# Reviewing an antibody interface with an SSI family serine proteinase inhibitor

An exposed tryptophan favors burial, while the arginines and aspartates around it need water or polar partners. A binder to this site has to cover the one without stranding the others, on a surface made of helix, loop and strand. The target was an SSI family serine proteinase inhibitor from Actinomycetes, possibly a single domain of it, and the binder was an antibody Fv.

Target sequence: MRLSCPDIHRRHPHAGAACDALTWARGDLDALPGEPHTCTREYDPVTATATGTWRGVPINWRKEFPNACTMDSATGPVFRF

Starting design: VH: QVHLQQSGAELMKPGASVKISCKATGYTFTSKIMEWVKQRPGHGLEWLGEINISKGYAHYNEKFKGKATFTTDTSSNTAYMQLSSLTSEDSAVYYCSRLDAKQYMIYWGQGTSVTVSS VL: DIVMTQATPSIPVTPGESVSISCRSNKSLLQVDGIDLLYWFLQRPGQSPRLLIFRASNRVSGVPDRFSGSGSGTAFTLRISRVEAADVGIYFCLQLSNPLNTFGAGTKLELK

Co-folded model of the target and the binder:
């Protein structure tokens, strides 16, 4: 999935909300506010990856989550695609 | 509570250099980024750039490359901005600032006035 | 580059009046999900800027409901109903982009 802020690729369905979250987190995906919600303890792991640049600084980020719900809770709109 | 404390006002002569500090205290930042903003009457706010306090990476507005230099002291959670080759155009109030994504807050320092006399 | 324009540099007001402050961008700030990446700040005399409105129309916690943001795309308005003396200061619009944030020049709200 490609995203710019503001988004010119028009492929990310939640580009506005994702860009707002990334801006407030200063491009640090570990600092995303997320959208906290309750998840089951089901173990069905997913891995999120992000590469690119934010304000000229390279991003090379990878994180495994126990399931898709925990990923969504932690990352909010950024990985909703 | 996050607090940003800037160094005091500076009265400078043309051609000199000045270094402004911005110390963050209180709550641990969710981001290690410190931003710098210039304000002159009639010119609004101008974003100068930002620095990652922990890594020392800086990104500058192209307009201010060569004028402003950002540095940091990670042990004291302090960011610095140096302005070189001062002219009257550099007379302004300079702010450091930081965003808090959880609360949709922007924390600003109190501002540092730099006056360049001719 | 995205250029933010506040065409009116100053608006004189009397307490109790309503006022509108305009901001335009040369490029649309509207995203595919209906979010506009436009923000409003107030700088009161002698104070640092404070965020009032995020994503064009959302009030920051603690901002009175007499402040409202509207508009979309390239044209945005901050409306202040029942202006109080404490509302004087300079109002800035801001767009956030990678790599460069840009601000409007500001609109000063001052007592008549």
């Amino acid at each position: 999935m490609r995203l710019s802020c503001p988004d010119i690729h028009r492929r990310h369905p939640h580009a506005g909300a994702a860009c707002d979250a990334l801006t407030w987190a200063r491009g640090d995906l570990d600092a995303l506010p997320g959208e906290p919600h309750t998840c089951t303890r089901e173990y069905d792991p997913v891995t999120a990856t992000a590469t690119g640049t934010w304000r000229g600084v390279p991003i090379n980020w990878r994180k495994e989550f126990p399931n898709a719900c925990t990923m969504d809770s932690a990352t909010g709109p950024v990985f909703r695609f | 509570q996050v607090h940003l404390q800037q160094s005091g006002a500076e009265l400078m002569k043309p051609g000199a250099s000045v270094k402004i500090s911005c110390k963050a205290t209180g709550y641990t930042f969710t981001s290690k980024i410190m931003e710098w903003v210039k304000q002159r009457p009639g010119h609004g706010l101008e974003w100068l750039g930002e620095i990652n306090i922990s890594k020392g990476y800086a990104h500058y507005n192209e307009k201010f490359k060569g004028k402003a230099t950002f540095t940091t002291d990670t042990s004291s959670n302090t960011a610095y901005m140096q302005l070189s080759s001062l002219t009257s155009e550099d007379s302004a109030v300079y702010y450091c600032s930081r965003l808090d994504a959880k609360q949709y807050m922007i924390y600003w320092g109190q501002g540092t006035s730099v006056t360049v006399s001719s | 580059d995205i250029v933010m324009t506040q065409a009116t540099p100053s608006i004189p007001v009397t307490p109790g009046e309503s006022v509108s402050i305009s901001c335009r961008s040369n490029k649309s700030l509207l995203q595919v999900d209906g979010i506009d990446l436009l923000y409003w700040f107030l700088q009161r005399p002698g104070q640092s800027p404070r965020l009032l409105i995020f994503r064009a129309s959302n009030r920051v916690s603690g901002v009175p409901d007499r402040f409202s943001g509207s508009g979309s795309g390239t044209a945005f308005t901050l409306r202040i109903s029942r202006v109080e003396a404490a509302d004087v200061g300079i109002y800035f619009c801001l767009q956030l982009s990678n790599p460069l944030n840009t601000f409007g020049a500001g609109t000063k709200l001052e007592l008549k």

All structures were predicted, and every effect on binding came from a calculation on the interface, not from an experiment. Residues are numbered sequentially along each chain, without an antibody numbering scheme, and binder residues are marked heavy or light.

In the starting model, heavy CDR-H3 lay against target Trp24, and heavy Glu35 and Glu50 formed salt bridges with target Arg26. Light CDR-L1 followed the target helix from Gly16 to Asp20, while light CDR-L3 met target Thr23 and Arg55. Each trial was compared with the parent sequence, meaning the best design up to that point.

## Light Q31Y

Light Gln31, in CDR-L1, rested against target Pro6 and Gly16 and hydrogen-bonded to the backbone of target Asp7. Its replacement by tyrosine was computed to be favorable, and the variant became the parent sequence.

The tyrosine packed against target Pro6, Asp7, Ala15, Gly16 and Cys19. The hydrogen bond disappeared, as did a backbone bond between light Asn98 and target Cys5. A broad ring probably suited this patch of proline, small side chains and exposed backbone well enough to outweigh those losses.

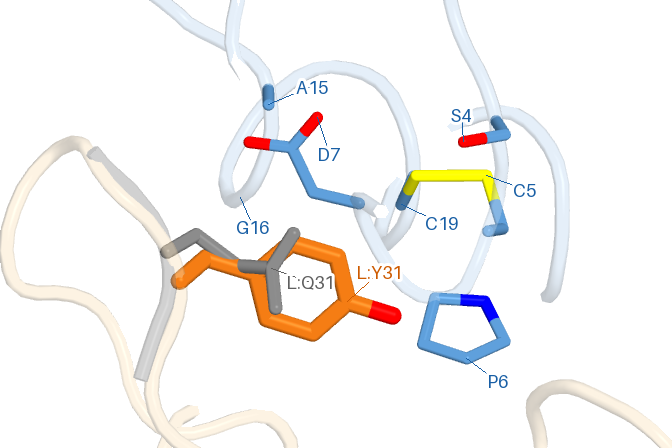
Light Q31Y beside target Pro6, Asp7, Ala15, Gly16 and Cys19, with the old side chain in gray, the new one in orange and target residues in blue. Dashes in these pictures mark polar contacts in a single prediction; the text follows the consensus of the predictions, so the two can differ.

## Heavy K32R/Y104E

Heavy Lys32, in CDR-H1, only grazed target Asp28. Heavy Tyr104, in CDR-H3, packed against target Asp20 and Trp24 and hydrogen-bonded to the aspartate. With both replaced, the design was expected to be a much weaker binder and was set aside.

No reliable pose emerged. Glutamate would have removed an aromatic neighbor of Trp24 and brought negative charge near Asp20, a plausible cause, although the two replacements were not separated.

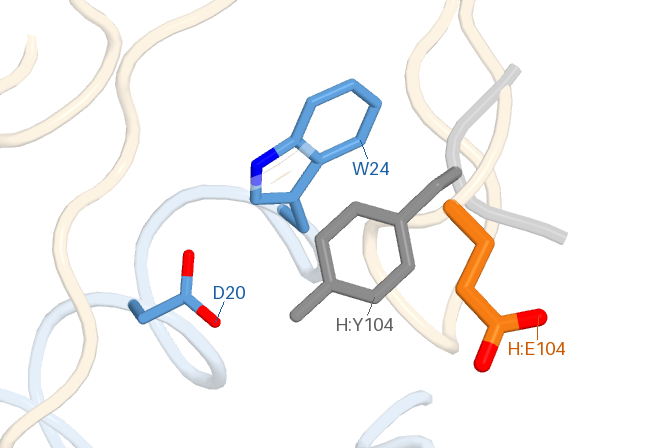
Heavy Y104E near target Asp20 and Trp24, with the variant superimposed on the earlier design's pose.

## Light Y39R

Light Tyr39, in CDR-L1, hydrogen-bonded to target Asp20 and lay against target Trp24. Arginine here was computed to be favorable and was carried forward.

The arginine kept the Trp24 contact but showed no salt bridge to Asp20. Heavy Tyr104 also left Asp20 and gained target Pro33, while light Phe54 joined the packing on Trp24. The benefit may have come from this rearranged enclosure of the tryptophan, whose ring can interact well with a flat, positively charged guanidinium group.

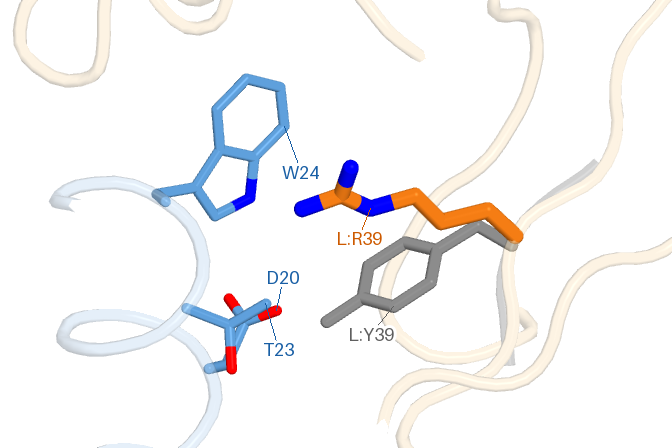
Light Y39R with target Asp20, Thr23 and Trp24.

## Heavy S31Y/Y104T

Heavy Ser31, in CDR-H1, had no consistent contact with the target, while heavy Tyr104 now lay against target Trp24 and Pro33. The calculation rated these replacements strongly unfavorable, and the parent sequence stayed.

The complex could not be modelled with confidence. Threonine was probably too short to cover the tryptophan and proline. Both variants that removed heavy Tyr104 had now lost their pose, which pointed to its ring, though each carried a second replacement.

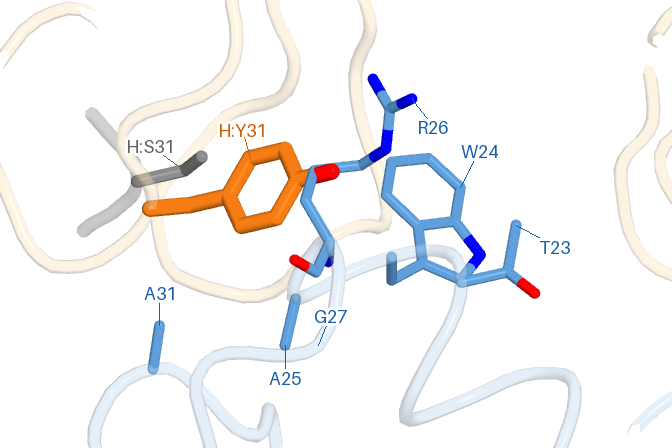
Heavy S31Y near target Trp24, Ala25, Arg26 and Ala31, with the variant overlaid on the earlier design's pose.

## Light L96H

Light Leu96, in CDR-L3, packed against Thr23 in the target helix. The histidine variant was expected to be a far weaker binder and was dropped.

This replacement alone left the binding geometry uncertain. Leucine may have filled a snug space beside the threonine that a flat, polar imidazole could not, but there was no dependable structure to confirm this.

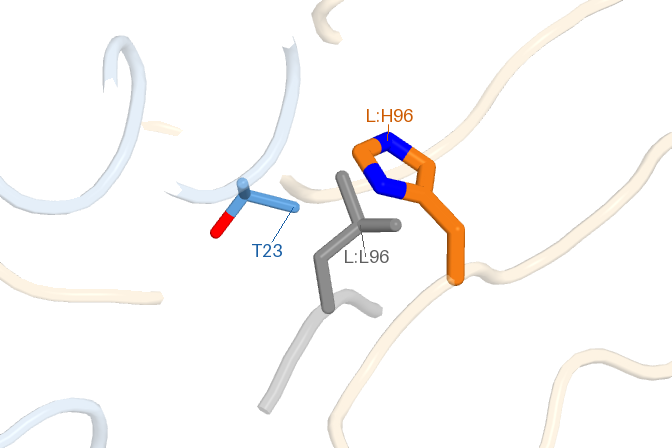
Light L96H beside target Thr23.

## Light Y31M/V32L

Light Tyr31 covered target Pro6, Asp7, Ala15, Gly16 and Cys19, and its neighbor light Val32 brushed the target loop around Arg10. Replacing the pair was computed to be unfavorable, so neither change was kept.

Methionine reached the same target residues as tyrosine, and leucine packed on Arg10, while light Leu37 lost target Cys19. These contacts explained little. A flexible chain may have covered the patch less well than a rigid ring, but the leucine could also have been responsible.

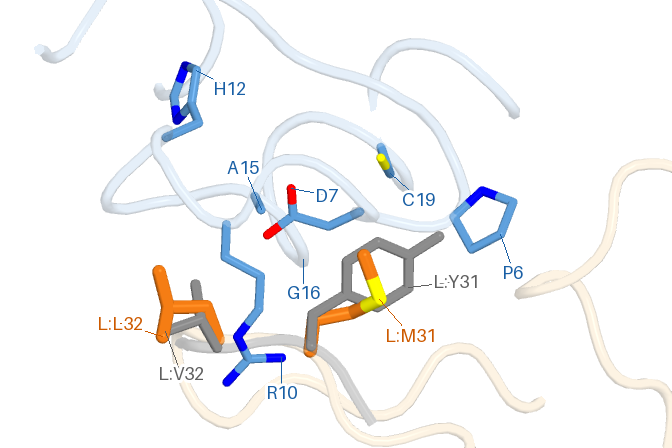
Light Y31M/V32L with target Pro6, Asp7, Arg10, Ala15, Gly16 and Cys19.

## Heavy M105E, light N101D

Heavy Met105, in CDR-H3, made only glancing contact with target Trp24. Light Asn101, in CDR-L3, had hydrogen-bonded to target Arg55 at the start but by now scarcely met it. The doubly acidic variant was expected to be a stronger binder and became the parent sequence.

Light Asp101 formed salt bridges with target Arg26 and Arg55, whereas heavy Glu105 remained marginal. Heavy His59 and light Asn98 regained hydrogen bonds to the target backbone at Arg55 and Cys5, respectively. A carboxylate shared by the arginines was the likelier source of the gain, although this trial did not isolate it.

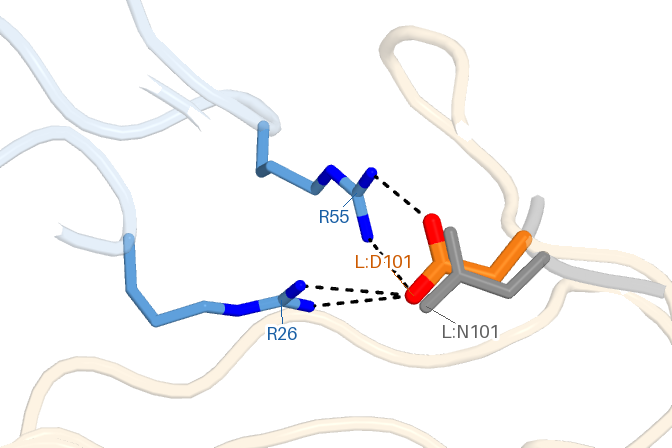
Light N101D with target Arg26 and Arg55.

## Light D101L

Light Asp101, the partner of target Arg26 and Arg55, was exchanged for leucine, which has a similar branched shape but no charge. The change was computed to be highly unfavorable, and the aspartate was retained.

Leucine hardly reached either arginine. Light Ser97 and Asn98 also lost their hydrogen bonds to target Arg55, and the Asn98 bond to target Cys5 went too. Heavy Lys102 picked up target Ala31 without making up the difference. The aspartate had apparently both balanced charge and steadied CDR-L3.

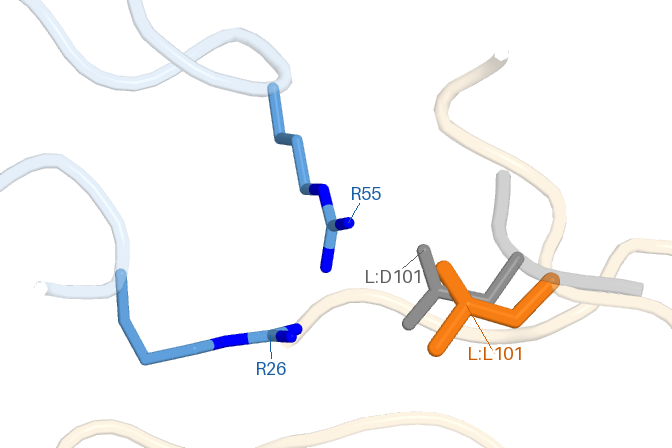
Light D101L with target Arg26 and Arg55.

## Light N98S

Light Asn98, in CDR-L3, hydrogen-bonded to the backbone of target Cys5 and Arg55. With serine in its place, predicted binding was essentially unchanged, and the parent sequence was kept.

The serine bonded to Arg55 through its own backbone, while light Ser97 lost its equivalent bond and light Arg39 gained one to target Thr23. The network seemed able to rearrange around a small polar residue.

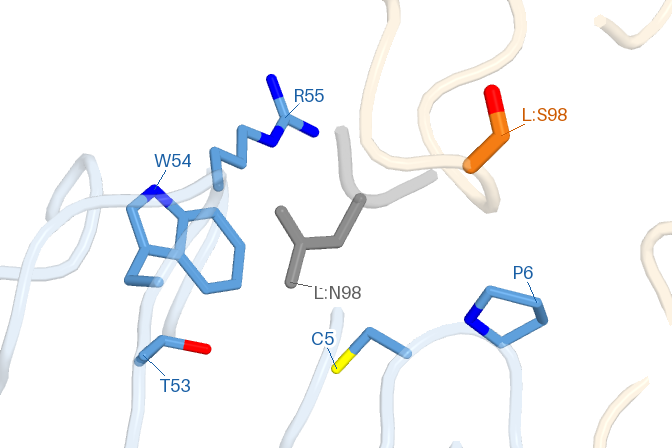
Light N98S near target Cys5, Pro6, Trp54 and Arg55.

## Light D33S

Light Asp33, in CDR-L1, packed against target His14 and Gly16 and hydrogen-bonded to the backbone of Gly16 and Ala17. A much weaker binder was expected from the serine replacement, which was discarded.

Serine held only the Gly16 bond. Light Tyr31 lost target Ala15, and light Ser97 and Asn98 lost backbone-mediated bonds to target Arg55 and Cys5. The first turn of a helix exposes backbone NH groups and carries a partial positive charge, so aspartate had probably provided a cap that a neutral hydroxyl could not match.

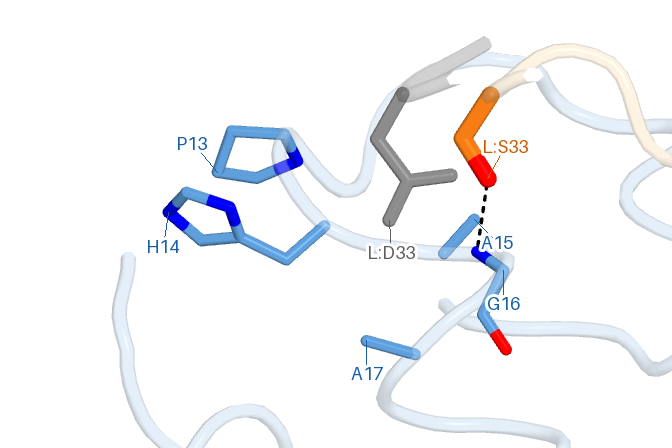
Light D33S beside target His14, Ala15, Gly16 and Ala17.

## Light V32E/D36N

Light Val32 now packed against target Arg10, and light Asp36, also in CDR-L1, had no lasting target contact. Together the replacements were computed to be about neutral and were not adopted.

Glutamate formed a salt bridge with Arg10, asparagine stayed clear of the target, and light Arg39 gained a hydrogen bond to target Thr23. An ion pair at the rim may have barely repaid the cost of displacing water, or the second replacement may have offset it.

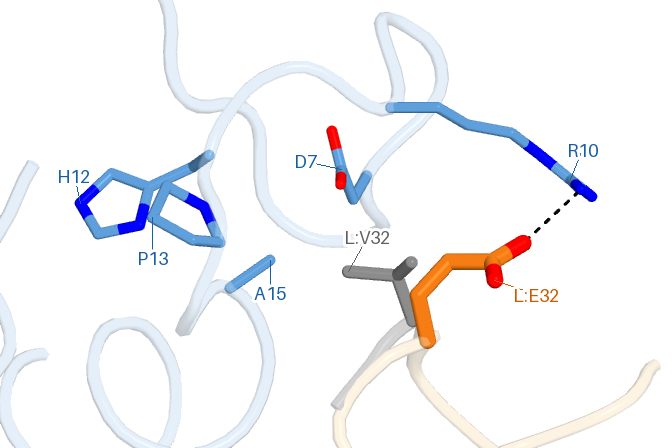
Light V32E near target Asp7, Arg10, His12 and Pro13.

## Heavy I106L, light N98Q

Heavy Ile106, in CDR-H3, lay against target Trp24, and light Asn98 bonded to the backbone of target Cys5 and Arg55. These chemically conservative replacements were computed to be strongly unfavorable, leaving the parent sequence in place.

Leucine no longer met the tryptophan consistently. Glutamine packed on target Pro6 without the former hydrogen bonds, and light Ser97 lost its bond to Arg55. Altered branching or added length could each have spoiled the fit, and the trial did not distinguish them.

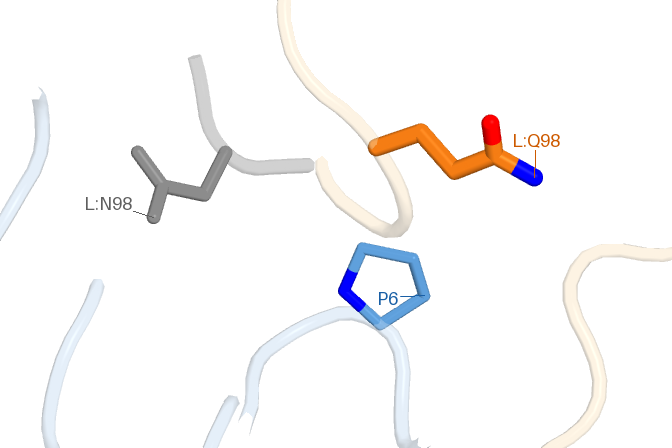
Light N98Q beside target Pro6, with the old binder superimposed on the new pose.

## Heavy L99V

Heavy Leu99, in CDR-H3, packed against target Trp24 and Arg26. Shortening it to valine made little computed difference, and leucine stayed.

Valine kept Trp24 but lost Arg26, while light Asn98 rearranged its hydrogen bonds to target Cys5 and Arg55. Leucine's contact with the arginine therefore appeared to be worth little.

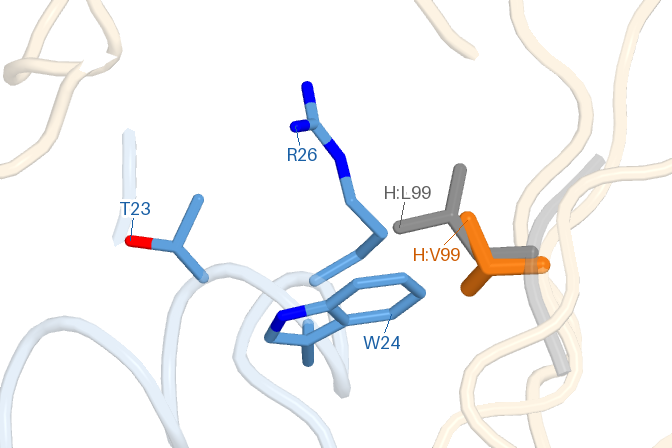
Heavy L99V with target Thr23, Trp24 and Arg26.

## Light D101F

Here phenylalanine replaced light Asp101, which formed salt bridges with target Arg26 and Arg55. The result was expected to be a far weaker binder and was not carried forward.

The ring packed on target Thr23 and Arg26, but the aspartate's salt bridges vanished, along with that between heavy Glu50 and Arg26. CDR-H3 contacts also shifted, with heavy Ala101 and Lys102 gaining target Ala31. As with leucine, a nonpolar side chain seemed unable to substitute for a carboxylate between these arginines.

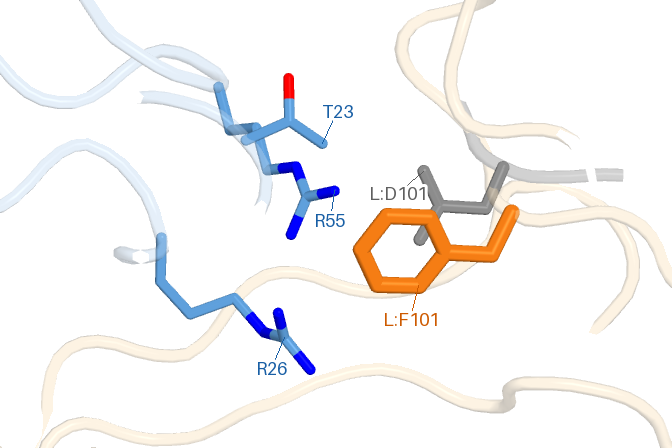
Light D101F with target Thr23, Arg26 and Arg55.

## Heavy L99H, light S97F

Heavy Leu99 lay against target Trp24 and Arg26, and light Ser97, in CDR-L3, hydrogen-bonded to target Arg55 through its backbone. The combination was computed to be favorable and became the parent sequence.

Histidine preserved the leucine's contacts, while phenylalanine gave up the hydrogen bond and packed on target Pro6. Light Asn98 gained packing on target Trp54 and reorganized its bonds to Cys5 and Arg55, and light Leu37 lost target Cys19. Additional aromatic cover for the proline was a plausible benefit, but neither replacement was tested alone.

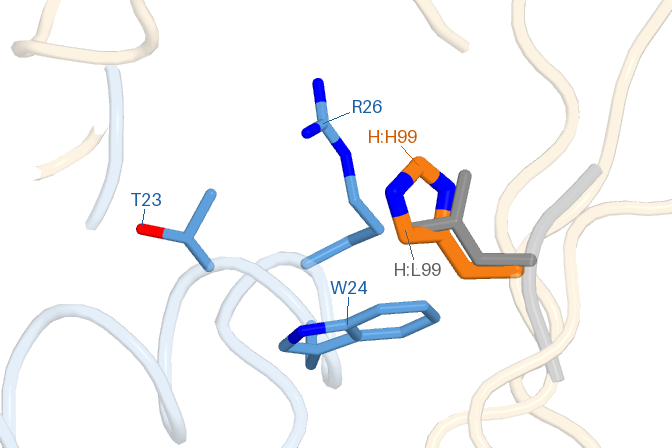
Heavy L99H with target Thr23, Trp24 and Arg26.

## The resulting design

The best design carried heavy L99H/M105E and light Q31Y/Y39R/S97F/N101D. It had a confidently modelled interface and was expected to be a much stronger binder than the starting design.

Final design: VH: QVHLQQSGAELMKPGASVKISCKATGYTFTSKIMEWVKQRPGHGLEWLGEINISKGYAHYNEKFKGKATFTTDTSSNTAYMQLSSLTSEDSAVYYCSRHDAKQYEIYWGQGTSVTVSS VL: DIVMTQATPSIPVTPGESVSISCRSNKSLLYVDGIDLLRWFLQRPGQSPRLLIFRASNRVSGVPDRFSGSGSGTAFTLRISRVEAADVGIYFCLQLFNPLDTFGAGTKLELK

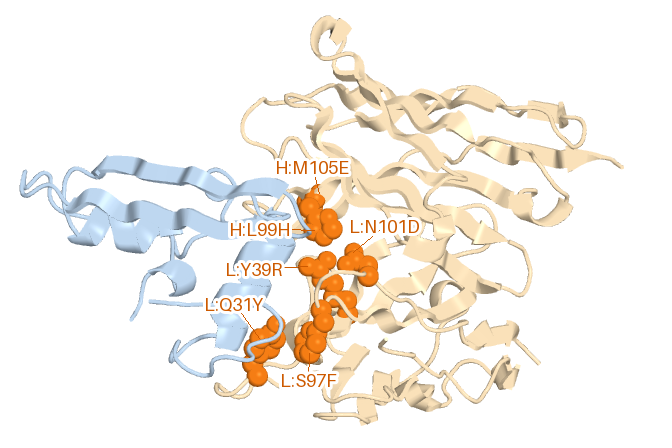
The whole final complex, with the target in pale blue, the binder in pale orange and side chains that differ from the start as orange spheres.

## What the predictions favor at this site

The predictions favored carboxylates in two places: light 101, between target Arg26 and Arg55, and light 33, at the start of the target helix. Nonpolar residues at the former and serine at the latter were very costly. Heavy Glu35 and Glu50 also paired with Arg26 but were never varied. An added salt bridge to target Arg10 brought no evident gain.

Target Trp24 was best enclosed by aromatic and aliphatic side chains together with arginine at light 39. Heavy Tyr104 and Ile106 appeared worth preserving, although that evidence came from paired replacements. Beside target Thr23, light 96 favored leucine heavily over histidine.

The patch around target Pro6 favored an aromatic ring at light 31, and possibly another at light 97. There was more freedom at heavy 99, which accepted leucine, valine or histidine, and at light 98, which accepted asparagine or serine, though the longer glutamine remained suspect. Overall, the models favored broad packing on the proline and tryptophan, and disfavored trading the central charged contacts for hydrophobic bulk.